The target was an ACT domain-containing protein from Methanohalophilus.

Target sequence: MTQNSIGLILINEKFGICKLKATEKLPEWVLSSSIFSLTRTKEELSVICPENIECEKDWNFFKVKGPLEFDQIGILARISNTLSENEISIFVMSTYDTDYILVKQKNCKAAFYALEAAGMTIEK

Starting nanobody, with both chains numbered sequentially and no antibody scheme applied: QVQLVESGGGLVQAGGSLRLSCAASGRTVSDLIVAWFRQAPGKEREFVAAVIWGGRTFYADSVKGRFTISRDNAKNTVFLQMNSLKPEDTAVYYCAAEFAYNSGPGPFGPEYWGQGTQVTVSS

The predicted pose of the binder on its target:
Amino acid sequence: MTQNSIGLILINEKFGICKLKATEKLPEWVLSSSIFSLTRTKEELSVICPENIECEKDWNFFKVKGPLEFDQIGILARISNTLSENEISIFVMSTYDTDYILVKQKNCKAAFYALEAAGMTIEK
Amino acid sequence: QVQLVESGGGLVQAGGSLRLSCAASGRTVSDLIVAWFRQAPGKEREFVAAVIWGGRTFYADSVKGRFTISRDNAKNTVFLQMNSLKPEDTAVYYCAAEFAYNSGPGPFGPEYWGQGTQVTVSS
Repeated sequence: MTQNSIGLILINEKFGICKLKATEKLPEWVLSSSIFSLTRTKEELSVICPENIECEKDWNFFKVKGPLEFDQIGILARISNTLSENEISIFVMSTYDTDYILVKQKNCKAAFYALEAAGMTIEK
Repeated sequence: QVQLVESGGGLVQAGGSLRLSCAASGRTVSDLIVAWFRQAPGKEREFVAAVIWGGRTFYADSVKGRFTISRDNAKNTVFLQMNSLKPEDTAVYYCAAEFAYNSGPGPFGPEYWGQGTQVTVSS
């Protein structure tokens, strides 16, 4: 347990995770959202948005308190190891300033206690 | 709607044991996630242990192997067995609870808190 414990903010809003065809046009229903993520590869167009239409539904974000410095290491690894050891599946979205860890709503209470037990703090 | 009453605190010598009790009323303890937190003077409240659905338990690293949380549905009570106590375990221990079921978007973390019980470990 480090002196500078990891702080997380639980975002109390539901998100969906969708897979679209790699060649799909950027969907307007995503682009009109206030928060979203679009990632295109040769294999898929991956979407995160607050709408739950046609998506893997009921995900919540744990936002790592930031901004994180580029030379900070192991933050995501600590979070993901903690949740993995407790058999909690995650999805990750990284931004310039921080990381967002998505957890299925059904697992959020278990995630809360797993992260707290690992010495991380969860704020609202 | 849910009330929690801690008991079992006291003064004990280092290396000794105590068992804390958290008696719940208003709801059956099987419907709750129950956790223990502690707060030493001048410090932030810190997580100690929790029991959630299916009997899964979580422990802070500082107490792992020494403390055991358990649920007794017949007594509607959660226990914290504290063994091999150290002076740094000295704190007010709080029982806290929230409903075990997932109710959609809403506050996570403990909703109901007891008044606390003092544990003092002398060297």

All structures and binding changes here came from computational predictions of the interface, not from measurement.

Candidate 1 was R56Y+Y101N+P110I. Binder R56 (CDR2) had hydrogen-bonded to the backbone of target N86, while in CDR3 the Y101 backbone bonded to target K109 and P110 lay against target F112. Predicted binding was greatly weakened relative to the starting design, which remained the incumbent. Y56 and N101 made no lasting contact, and I110 only grazed target Y113. Losing three small anchors together probably loosened both loops.

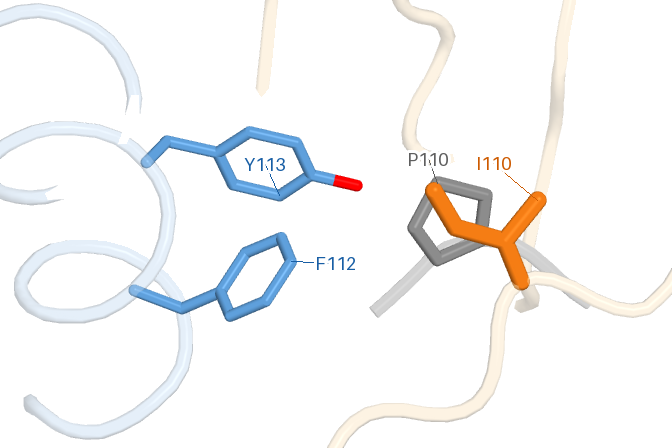
P110I beside target F112 and Y113, with the old side chain gray, the new one orange and target residues blue. The close-ups each come from a single predicted structure, whose polar contacts are dashed; the text goes by what most predictions agree on, which may be fewer bonds.

Candidate 2 was A100I+N102D+S103T, all in CDR3. A100 had brushed target K109, N102 had contacted target Q105 and K106, and S103 had no regular partner. The combination was predicted to be favorable for binding and became the incumbent. D102 hydrogen-bonded to target Q105, and binder F108 gained a backbone bond to target K124, although binder G104 and P105 lost contacts. An acid may suit this lysine-rich surface, but no single mutation could be credited.

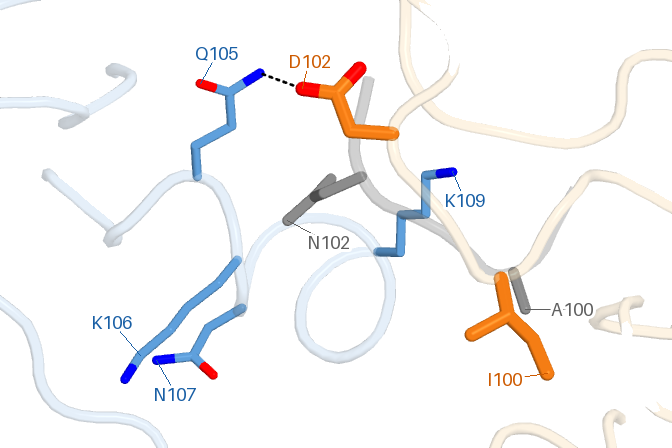
N102D and A100I near target Q105, K106 and K109.

Candidate 3 was A50V+F58W+P110T. In CDR2, A50 had rested on target Y113 and F58 on target Y113 and A114, while P110 met target F112. All told, the variant was predicted to bind far more weakly and was dropped. No reliable complex emerged. Enlarging two residues beside the same tyrosine may have crowded it.

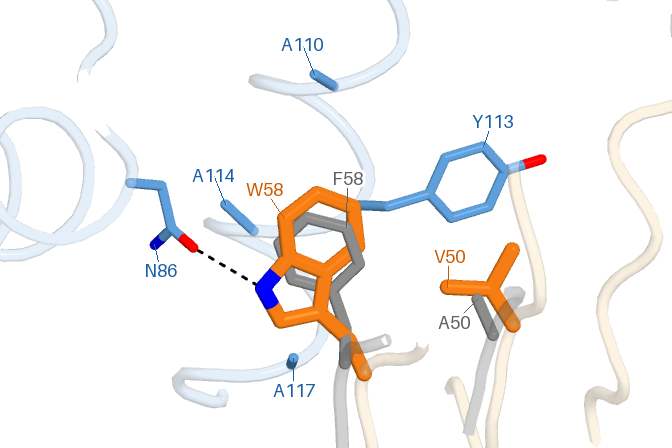
F58W and A50V near target Y113, A114 and A117.

Candidate 4 was G106N+F108W+G109A, in CDR3. F108 had nestled among target L10, Q105, C108 and K109, with the two glycines only skimming the target. The computed binding call was much weaker, so the incumbent stayed. W108 reached target N12 and N60 but gave up target K109 and the backbone bond to target K124, which N106 now touched. The larger ring, or the loss of flexible glycines, may have distorted the loop.

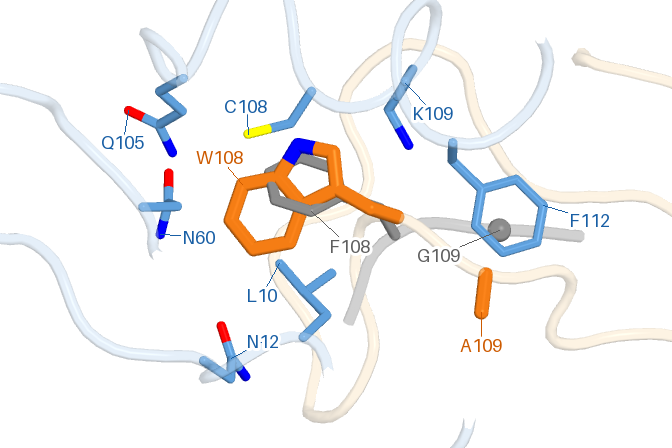
F108W and G109A among target L10, N12, N60, C108 and K109.

Candidate 5 was E98V+D102E+G109L. E98 in CDR3 had formed a salt bridge with target K109 and a hydrogen bond with target Y113. D102 had bonded to target Q105, and G109 had lightly touched target F112, Y113 and K124. The set was modelled as strongly unfavorable and discarded. Its docking was too uncertain to show contacts, but valine could supply neither of the glutamate's polar interactions.

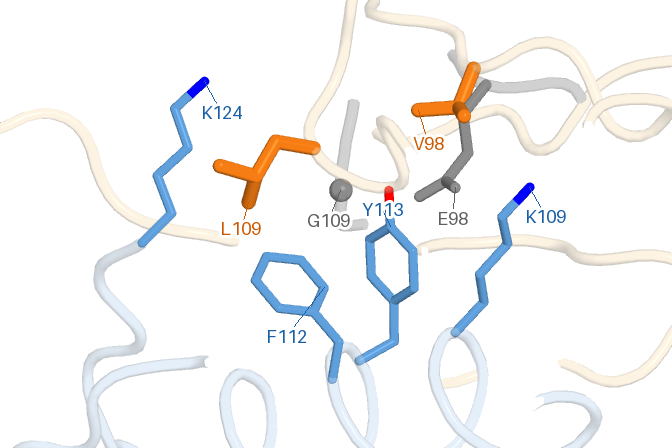
G109L and E98V near target K109, F112, Y113 and K124.

Candidate 6 was W53Y+E98W+D102E. W53 in CDR2 had covered target K109 and A110, E98 had linked target K109 and Y113, and D102 had engaged target Q105. This variant was expected to bind much more weakly and was set aside. It had no dependable placement. Removing the acid at 98 was again a plausible cause, though D102E was also common to both candidates.

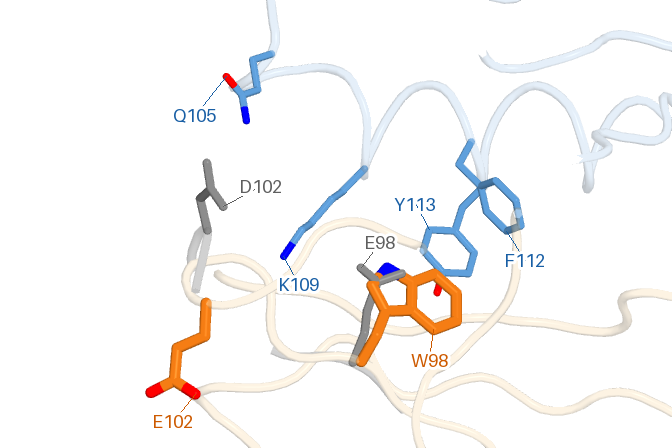
E98W and D102E, laid onto the earlier design's pose, near target Q105, K109 and Y113.

Candidate 7 was I52W+R56T, in CDR2. I52 had sat against target A110, and R56 had bonded to the target N86 backbone. Predicted binding fell sharply relative to the incumbent, which was kept. The model could not settle on a complex. Tryptophan may have been too bulky against the helix, and threonine too short to reach target N86.

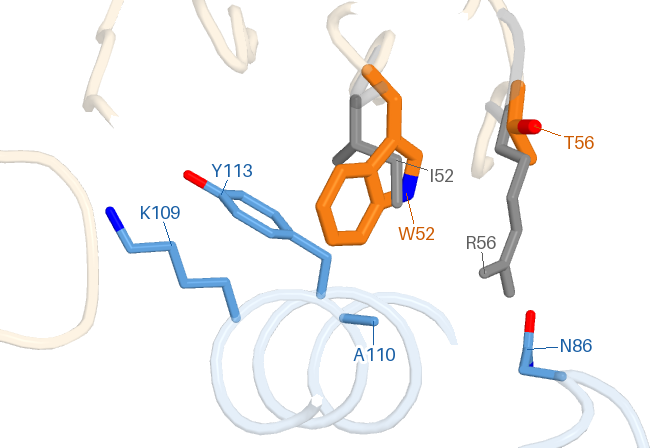
I52W and R56T near target N86, A110 and Y113.

Candidate 8 was A50P+F58H. Both original residues had leaned on target Y113, with F58 also covering target A114. The pair was predicted to be unfavorable and was not kept. The nanobody shifted: P50 lost steady contact, H58 moved to target A117, and framework residue F47 let go of target Y113, E116 and A117. New CDR3 contacts apparently could not replace that hydrophobic cover.

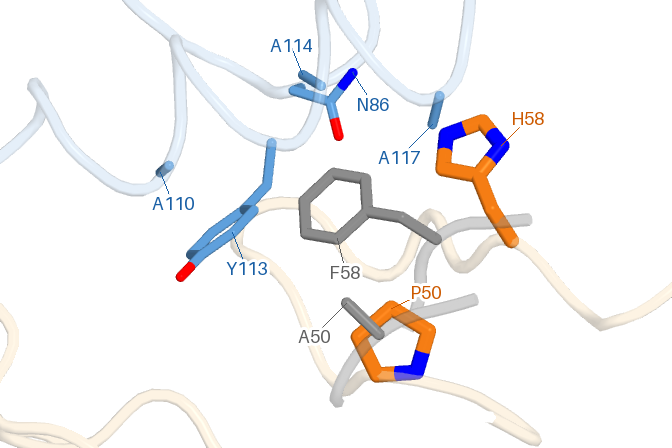
F58H and A50P near target Y113, A114 and A117.

Candidate 9 was R56Y+F58L+Y59W, in CDR2. R56 had bonded to target N86, F58 had covered target Y113 and A114, and Y59 had just reached target A117. Overall, the variant was computed to bind far more weakly and was rejected. With no trustworthy pose, the cause was unclear, although both the arginine and the ring at 58 were gone.

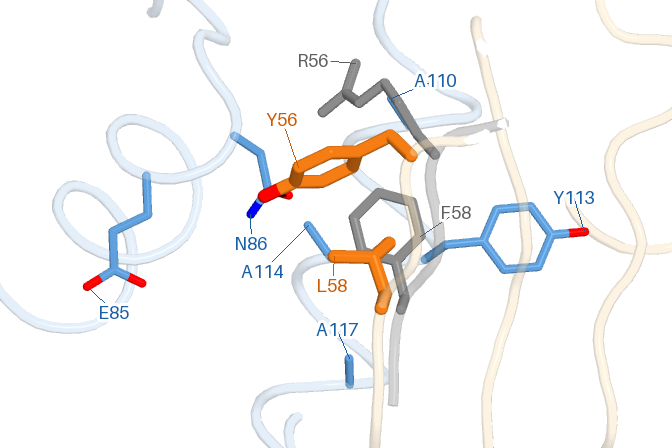
F58L and R56Y near target N86, Y113 and A114.

Candidate 10 was A50F+F58Q, again replacing two binder residues that flanked target Y113. The predicted binding call was weaker, and the incumbent stood. F50 still met target Y113, but Q58 only brushed the helix, the pose moved, and binder F47 lost its three target partners. A ring at 50 did not seem to substitute for one at 58.

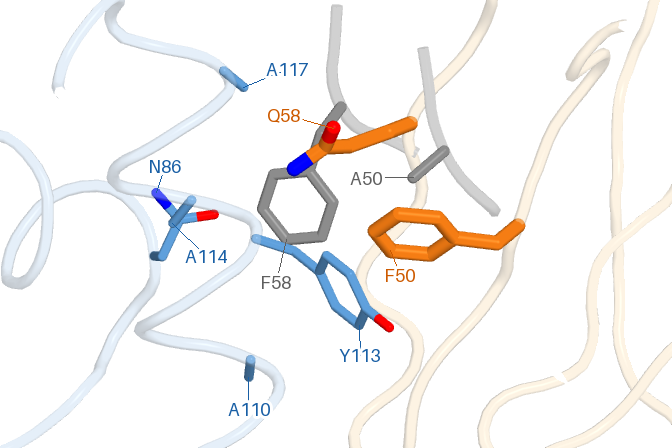
F58Q and A50F near target Y113, A114 and A117.

Candidate 11 was I52R+F99Y+G106I. I52 had contacted target A110, the F99 backbone in CDR3 had bonded to target K109, and G106 had grazed target N12. The trio was predicted to be highly unfavorable and was abandoned. No credible binding mode was found. A long, positive arginine beside target A110 and K109 may have fitted poorly, as may a branched residue in place of glycine.

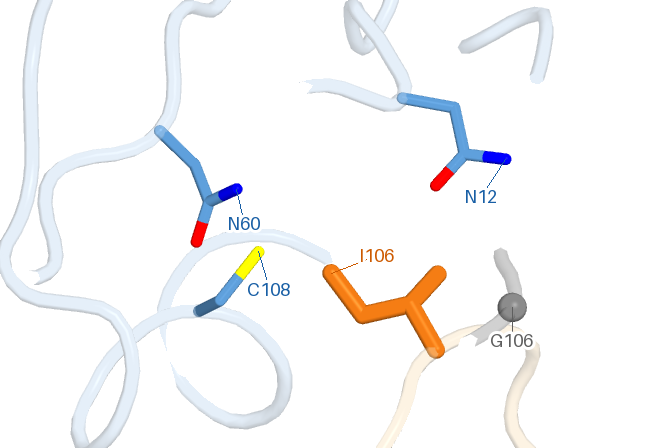
G106I near target N12, N60 and C108.

Candidate 12 was W53E+G104D+F108I. W53 had covered target K109 and A110, G104 had no consistent partner, and F108 had occupied the site around target L10 and C108. All told, the variant was predicted to bind more strongly, and it became the incumbent. I108 kept target L10, C108, K109 and the K124 backbone bond, exchanging target Q105 for F112. Binder I52 gained target Y113, and R56 added a bond to target N86. Neither new acid made steady contact. A compact hydrophobe may have seated the loop better, with the acids perhaps contributing long-range attraction.

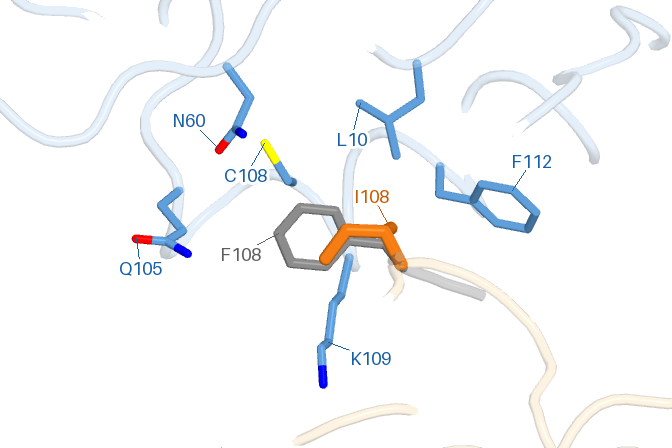
F108I among target L10, C108, K109 and F112.

Candidate 13 was Y101E+P107A, in CDR3. Y101 by now had no stable target contact, and P107 only skimmed target N12. Modelled binding improved relative to the incumbent, and both mutations were carried forward. E101 stayed unpaired and A107 brushed target K109 and K124. Elsewhere, binder D102 and T103 gained backbone bonds to target K109 and Q105 respectively, and binder A35 met target Y113, while P110 lost a bond to target K124. The benefit looked indirect, perhaps from a resettled loop or added negative charge.

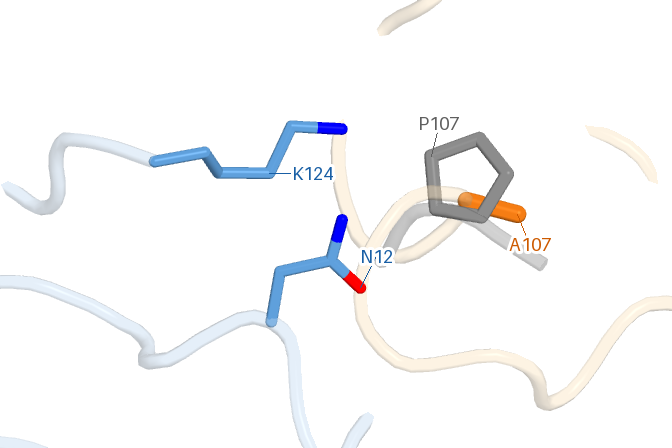
P107A near target N12 and K124.

Candidate 14 was A50Y+F58N+T103H. A50 had touched target Y113, F58 had spanned target A110, Y113 and A114, and T103 had hydrogen-bonded to target Q105. The combination was computed to be very unfavorable and was dropped. Y50 retained target Y113, but N58 traded its hydrophobic contacts for a bond to target N86, and binder I52 and R56 lost contacts. H103 kept the backbone bond to target Q105 but not the side-chain one. CDR2 had probably lost its close fit to the helix.

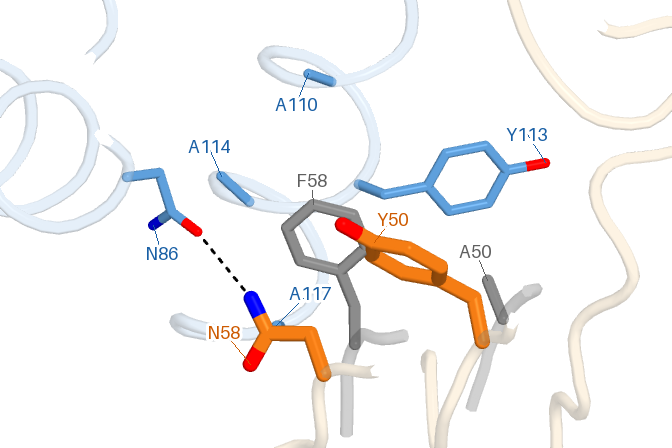
F58N and A50Y near target N86, A110, Y113 and A114.

Candidate 15 was E98V+I108R. E98 had held target K109 and Y113, and I108 had filled the site lined by target L10, C108, K109 and F112. The variant was expected to bind far more weakly and was not retained. Both replacements made only glancing contact, and binder F99 lost its backbone bond to target K109. The salt bridge was gone, and arginine likely suited neither the hydrophobic site nor the neighboring lysines.

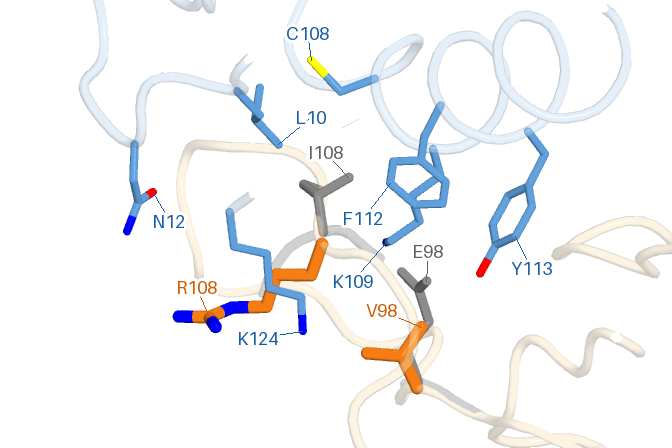
I108R and E98V near target L10, K109, F112 and Y113.

Candidate 16 was I33Y+E98D+P105I. I33 in CDR1 and E98 had both contacted target K109 and Y113, while P105 lay along target loop residues N12, E13 and K14. Predicted binding was greatly weakened, leaving the incumbent in place. Y33 kept both partners, I105 moved toward target L10 and N60, and D98 had no lasting contact. Aspartate preserved the charge but was probably too short.

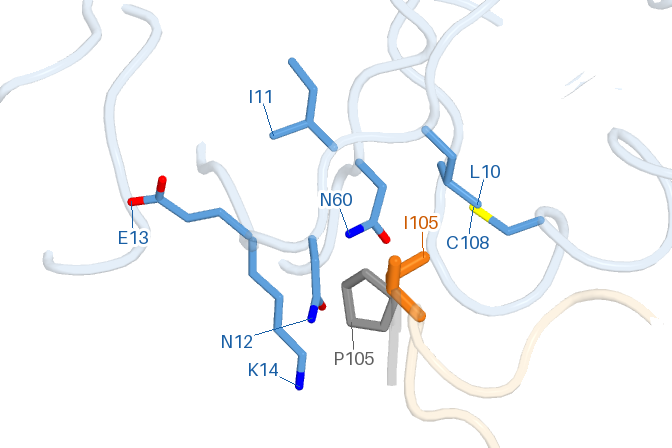
P105I near target L10, N12, E13, K14 and N60.

The best design was candidate 13, carrying W53E+A100I+Y101E+N102D+S103T+G104D+P107A+F108I. It had a confidently modelled interface and was predicted to bind far better than the start.

Final sequence: QVQLVESGGGLVQAGGSLRLSCAASGRTVSDLIVAWFRQAPGKEREFVAAVIEGGRTFYADSVKGRFTISRDNAKNTVFLQMNSLKPEDTAVYYCAAEFIEDTDPGAIGPEYWGQGTQVTVSS

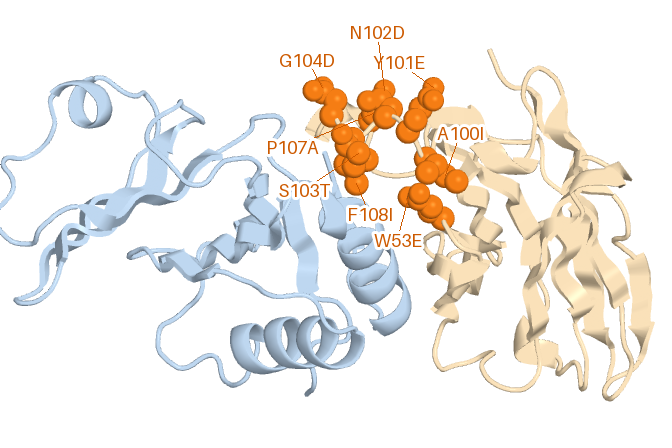
The final complex, with the target pale blue, the binder pale orange and the mutated side chains as orange spheres.

The predictions favored a binder that surrounded target helix residues K109 and Y113. Binder E98 supplied an acid long enough to reach both, while I33, A35, F47, A50, I52 and F58 gave hydrophobic cover around target Y113. Binder R56 added hydrogen bonds to target N86. In CDR3, the favored arrangement had a compact hydrophobe at 108 against target L10, C108 and F112, a small polar T103 at target Q105, and P105, G106 and P110 preserved. Added acids accompanied every predicted gain, although mostly without direct contacts.

The predictions disfavored replacing E98 or R56, changing A50 and F58 together, putting large residues at 52, placing tryptophan or arginine at 108, and substituting the glycines at 106 and 109. Because every candidate combined mutations, these preferences remained inferences about individual positions.